Substitutions in a minibinder against UPF0235 protein HKN93_11305

The starting design is a helical minibinder of 94 residues with no reliably predicted position on its target, UPF0235 protein HKN93_11305 from an Acidimicrobiia bacterium. All structures and outcomes here come from computation, not from an assay.

Target sequence: MFWVWVVPGSSRTEVAGLHGDALRVRLSSPPERGRANTQLVGVLAQLLGTRVELVGGTRSRRKRVCVSGMSAAAVWATLAQNVT

Starting design: SRQQRRVFERAKRDFRRQIRKLRRMLRRLQRGEIKTKAERQRQADKIRQEATQVIIKAHYLATKYELSDEAFAELSRYKNKAQSLLRQLKAAIQ

Computed backbone of the complex, before any changes:
Amino acid sequence: MFWVWVVPGSSRTEVAGLHGDALRVRLSSPPERGRANTQLVGVLAQLLGTRVELVGGTRSRRKRVCVSGMSAAAVWATLAQNVT
Amino acid sequence: SRQQRRVFERAKRDFRRQIRKLRRMLRRLQRGEIKTKAERQRQADKIRQEATQVIIKAHYLATKYELSDEAFAELSRYKNKAQSLLRQLKAAIQ
């Protein structure tokens, strides 16, 4: 599991560094109700090539994500490679 | 440990490569070799993203593996270079 900090309403969708101990992810979706959550899960699943589940922070910019079948080291290395 | 050494040595090799690439990209912007303003902005965004990436990975590895002060100092040199490149980028696009 790891923390994500979501920045909605951005001009582009990208992994954009860290917010504290959380991965900062910019999302193009509007900040409203569930759109950011849906886009976050989809973007991370595509970047990581595996199933991603939102397990906490549904109404918060700080969200907790679970990734199946990957170690924390592999997750960070993969995200680092896909920052745009 | 042996795993910590392997992760550290690989990260150093990757950071060295990325810093060299970022320096080349920044020099092209500084020398006016990029034709259009839109292409200049795209290259600047790319430099920023890749420099941020080096910084993230250095920070994450130091935290994740509880690296020694010496190992962290090595990664911090690459982090410092990435930070310097970001400052130079800001100056080049102002």

Each round makes one substitution in the binder and compares it with the working design, the best so far.

Round 1. Once Tyr60 to Val is introduced in helix 2, the predicted interaction strengthens. The binder now adopts a defined pose, with Val60 against target Trp76. A compact hydrophobic group probably fits beside this indole better than a bulky phenol. Val60 is carried forward.

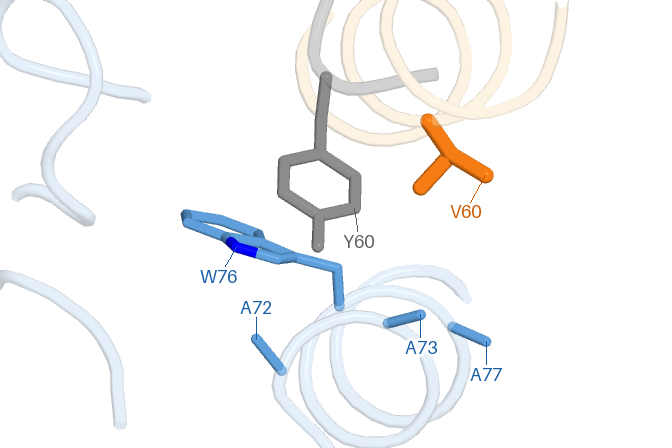
Tyr60 to Val near target Trp76 and Ala77, with the old side chain gray, the new one orange and target residues blue. The close-ups each come from a single predicted structure, whose polar contacts are dashed; the text goes by what most predictions agree on, which may be fewer bonds.

Round 2. The binder carrying Ile55 to Ala, in helix 2, far outperforms the working design in predicted binding. Both side chains touch target Leu18, but now binder Lys79 and Gln83 reach it too, and Lys57 meets target Ala80. The smaller residue may let helices 2 and 3 settle closer around Leu18. Ala55 is kept.

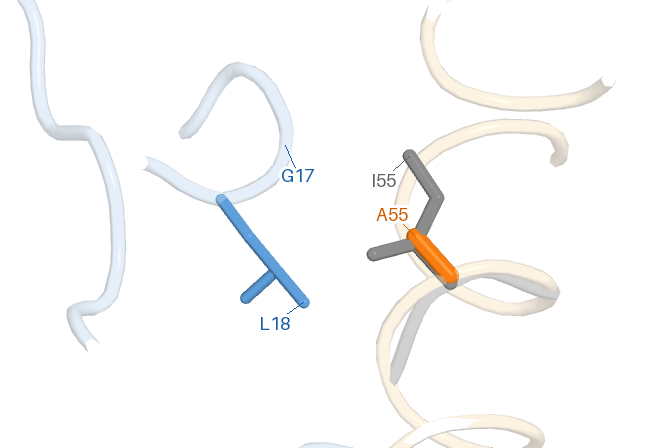
Ile55 to Ala beside target Gly17 and Leu18.

Round 3. Thr52 to Val, in helix 2, improves predicted affinity. Threonine hydrogen-bonds to the backbone of target Gly17 and touches Gly17 and Val83. Valine gives up the bond but extends the packing to target Val15 and Ala16, while binder Arg48 leaves Ala16. This largely nonpolar patch seems to suit a methyl better than a hydroxyl. Val52 joins Val60 and Ala55 in the working design.

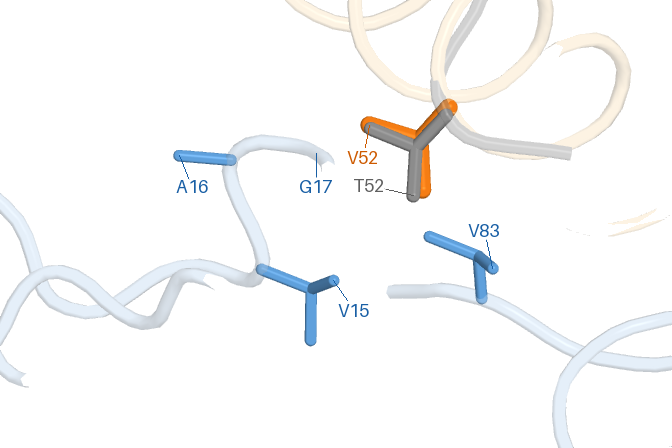
Thr52 to Val among target Val15, Ala16, Gly17 and Val83.

Round 4. For Val60 to Ala, the predicted outcome is a large loss of affinity. Alanine still touches target Trp76, but farther along the helix Gln41 loses target Arg12, and Arg48 stops packing on target Glu14 and approaches the like-charged Arg12. Position 60 appears to need intermediate bulk, with tyrosine too large and alanine too small. Val60 stays.

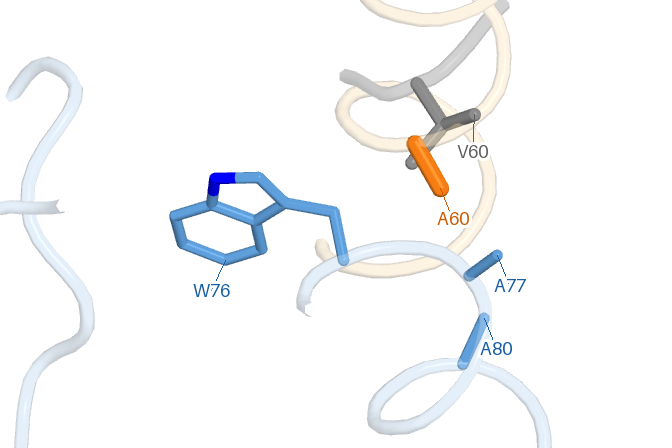
Val60 to Ala near target Trp76, Ala77 and Ala80.

Round 5. The affinity of the Lys90 to Asp variant is estimated to be far below that of the working design. On helix 3, lysine lies against target Arg26 despite their like charges, and aspartate forms a salt bridge there instead. However, binder Arg48 moves near Arg26 and loses its backbone hydrogen bonds to target Val15 and Thr84, which may cost more than the bridge returns. Lys90 stays.

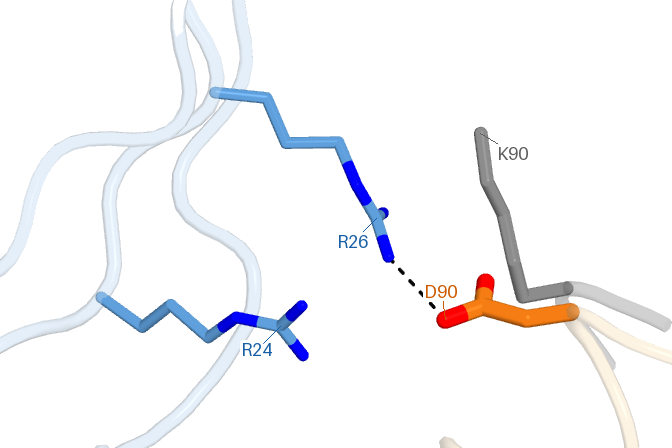
Lys90 to Asp near target Arg24 and Arg26.

Round 6. With Gln53 to Thr in helix 2, the modelled interaction weakens sharply. Glutamine hydrogen-bonds to the backbone of target Ala80, whereas threonine only grazes target Val83 and is probably too short to make that bond. Binder Gln41 and Ala55 also lose touch with target Arg12 and Leu18, respectively. Gln53 is retained.

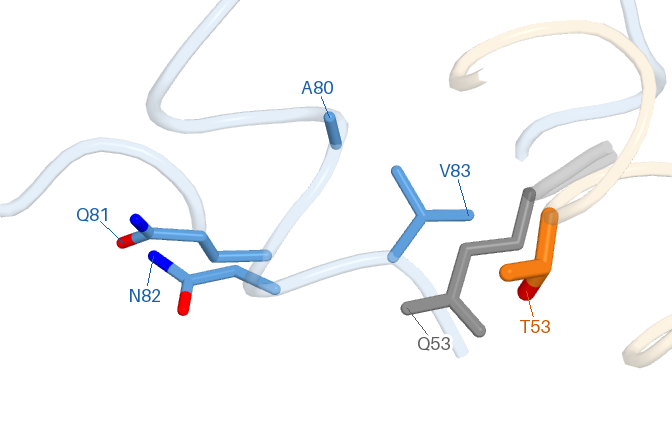
Gln53 to Thr beside target Ala80, Gln81, Asn82 and Val83.

Round 7. The binder carrying Gln49 to Phe, in helix 2, falls far behind the working design in predicted binding. Glutamine rests on Thr84, the last residue of the target sequence, and with phenylalanine the binder has no reliable placement. A rigid aromatic ring may fit this polar edge poorly. Gln49 stays.

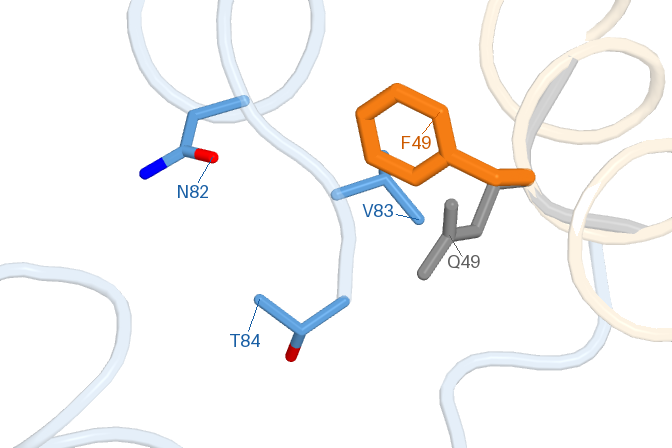
Gln49 to Phe, with the variant overlaid on the earlier pose, near target Asn82, Val83 and Thr84.

Round 8. Asp45 to Glu, in helix 2, greatly weakens predicted affinity. Aspartate forms a salt bridge with target Arg12 while lying near the negative target Glu14. Glutamate keeps that unfavorable neighbor and loses the bridge, and binder Gln41 also leaves Arg12. The extra methylene presumably misplaces the charge. Asp45 is retained.

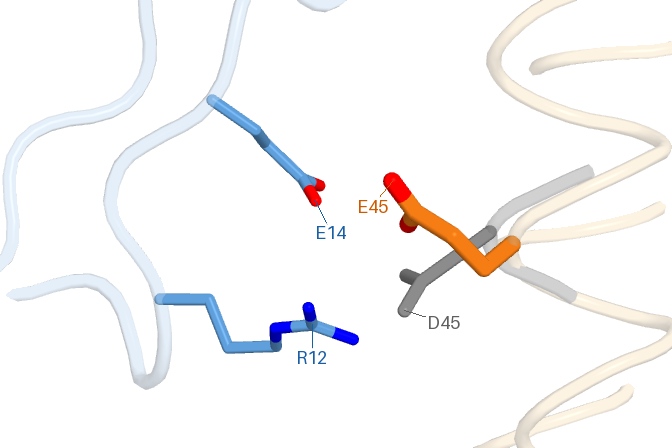
Asp45 to Glu beside target Arg12 and Glu14.

Round 9. For Val52 to Ala, the prediction is a large drop in affinity. The binder takes a different pose, in which residue 52 touches target Trp76 instead of Val15, Ala16, Gly17 and Val83. Taken with round 3, this suggests that the patch needs both the bulk and the nonpolar surface of valine. Val52 stays.

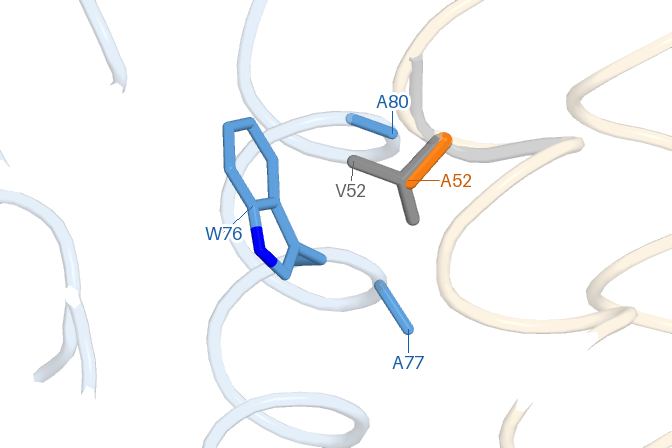
Val52 to Ala, with the old binder overlaid on the new pose, near target Trp76, Ala77 and Ala80.

Round 10. The Leu86 to His variant has a much lower estimated affinity than the working design. Leucine, on helix 3, only brushes target Ala16 and Gly17, yet with histidine no dependable pose emerges. So light a contact does not explain the loss, though leucine's shape may matter to the binder's own helix packing. Leu86 stays.

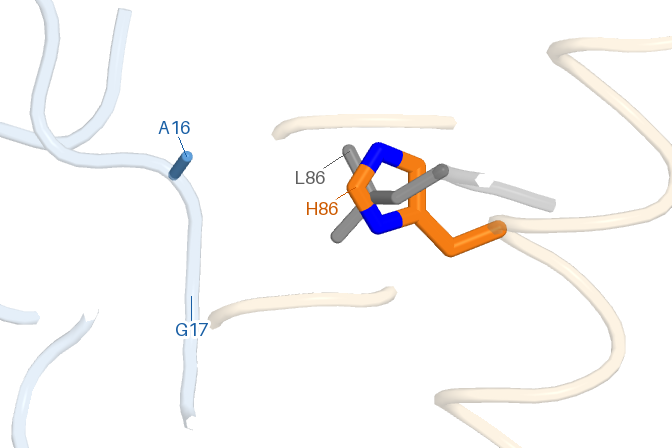
Leu86 to His near target Ala16 and Gly17.

Round 11. Once Ile56 to Leu is introduced in helix 2, the computed interaction becomes much weaker. Isoleucine sits against target Trp76, Leu79 and Ala80. Leucine keeps these and adds target Leu18 and Leu23, but binder Ala55 loses Leu18. The different branching may hold the neighboring helix surface away from the target. Ile56 is retained.

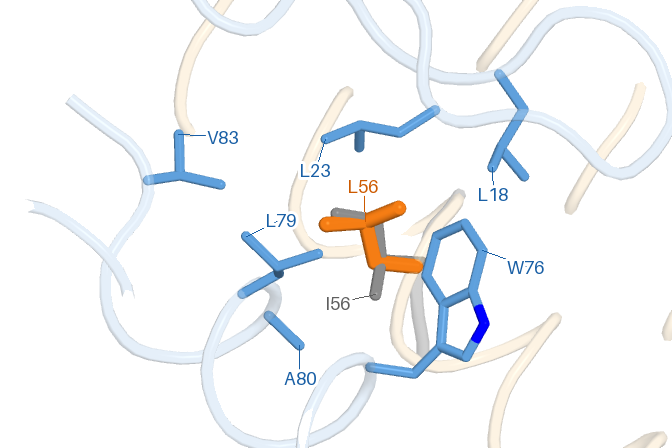
Ile56 to Leu among target Leu18, Leu23, Trp76, Leu79, Ala80 and Val83.

Round 12. The binder carrying Leu86 to Met is predicted to bind far less well than the working design. Methionine packs more fully on target Ala16 and Gly17, yet Ala55 again parts from target Leu18. As with histidine, departing from leucine's shape may disturb how the helices sit against this strand. Leu86 stays.

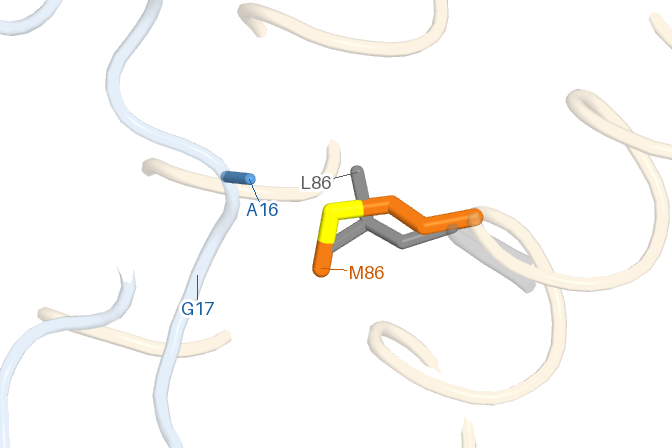
Leu86 to Met beside target Ala16 and Gly17.

Round 13. Arg48 to Lys, in helix 2, markedly lowers predicted affinity. Lysine preserves the packing and salt bridge with target Glu14, but loses the backbone hydrogen bonds to target Val15 and Thr84 and lies near the positive target Arg12. Binder Gln41 and Ala55 lose their contacts too. Arginine's broad guanidinium group seems to link these partners in a way a single amine cannot. Arg48 stays.

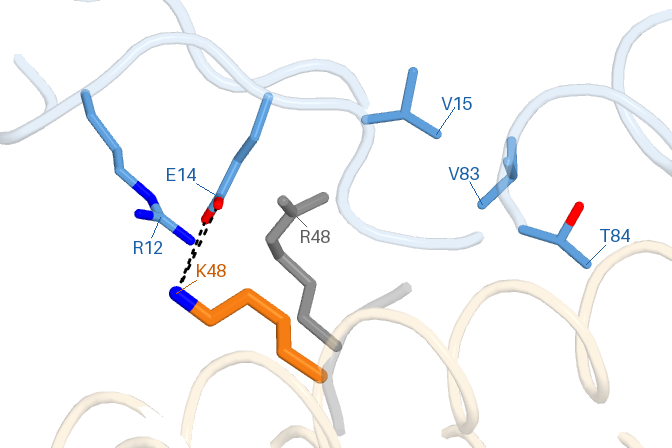
Arg48 to Lys among target Arg12, Glu14, Val15, Val83 and Thr84.

Round 14. For Gln41 to Tyr, in helix 2, the computed outcome is a steep loss of affinity. Glutamine lies against target Arg12, while tyrosine finds no lasting partner, and binder Lys90 stops packing on target Arg26. Aromatic rings can stack on arginine, but the geometry here apparently does not support it. Gln41 is retained.

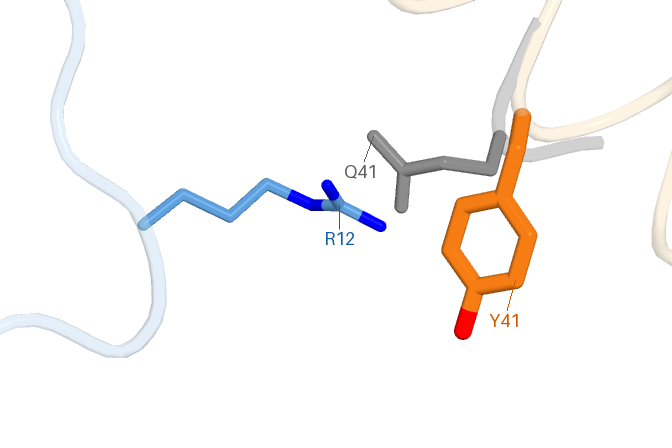
Gln41 to Tyr near target Arg12.

Round 15. The Gln83 to Phe variant's affinity is estimated to be far lower than that of the working design. From helix 3, glutamine both packs on target Leu18 and hydrogen-bonds to its backbone. With phenylalanine, the binder's position becomes uncertain. The ring cannot supply that bond and may also crowd the strand. Gln83 stays.

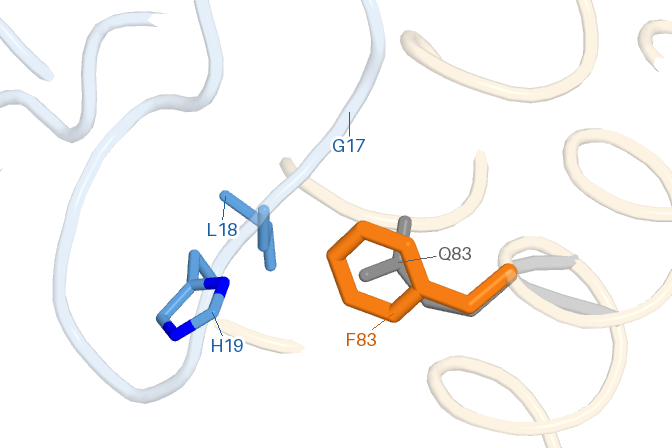
Gln83 to Phe, with the variant overlaid on the earlier pose, near target Gly17, Leu18 and His19.

Round 16. With His59 to Arg in helix 2, the predicted interaction weakens greatly. Histidine nestles against target Leu18, Asp21 and Trp76, while the arginine variant has no well-defined pose. Although Asp21 offers an opposite charge, a compact ring probably suits the hydrophobic neighbors better than a long charged chain. His59 stays.

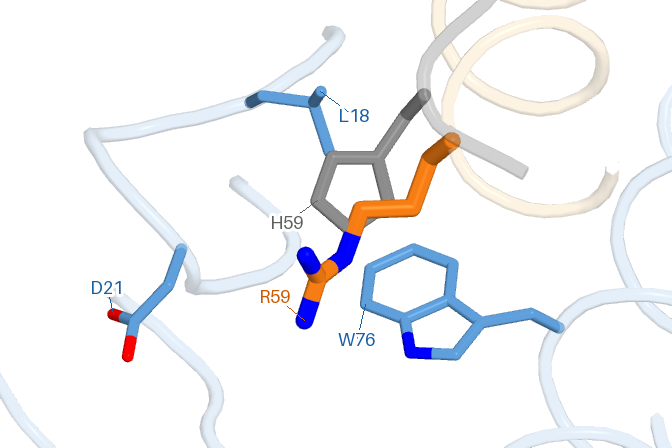
His59 to Arg among target Leu18, Asp21 and Trp76.

Round 17. The binder carrying Arg48 to Glu trails the working design by a wide margin in predicted binding, and no reliable pose remains. Glutamate would face target Glu14 with a like charge and cannot donate hydrogen bonds to backbone carbonyls. Together with round 13, this suggests that position 48 needs both arginine's charge and its hydrogen-bonding reach. Arg48 is retained.

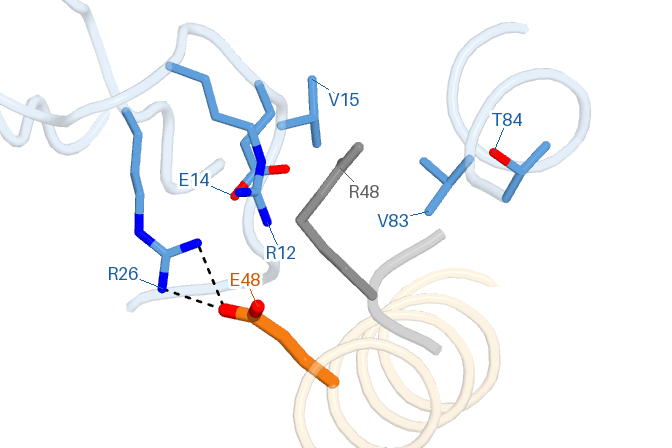
Arg48 to Glu near target Arg12, Glu14, Val15, Arg26, Val83 and Thr84.

The best design overall comes from round 3 and combines Tyr60 to Val, Ile55 to Ala and Thr52 to Val. It has a confidently modelled interface and is predicted to bind far better than the start.

Final design: SRQQRRVFERAKRDFRRQIRKLRRMLRRLQRGEIKTKAERQRQADKIRQEAVQVAIKAHVLATKYELSDEAFAELSRYKNKAQSLLRQLKAAIQ

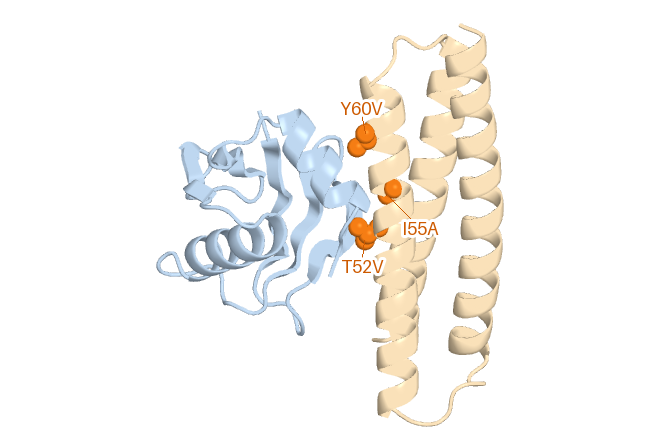
The final complex, with the target pale blue, the binder pale orange and side chains that differ from the start as orange spheres.

On this target, the predictions favor a closely fitted hydrophobic face on helix 2. Binder Val52 covers target Val15 to Gly17 and Val83, small Ala55 leaves room for target Leu18, and branched Ile56 and Val60 meet the target helix around Trp76. The ring of His59 lies between target Leu18 and Trp76.

Around this center, they favor polar side chains with the appropriate reach. Binder Arg48 links target Glu14 to the backbone of Val15 and Thr84, Asp45 pairs with target Arg12, and Gln53 and Gln83 hydrogen-bond to the target backbone at Ala80 and Leu18. Gln41, Gln49, Leu86 and Lys90 are also preferred to the replacements tried.

The predictions argue against large aromatics at binder positions 41, 49, 60 and 83, against alanine at 52 or 60, and against even conservative swaps at 45, 48 and 56. An added salt bridge or broader packing is best avoided when it displaces Arg48 from the target backbone or Ala55 from target Leu18.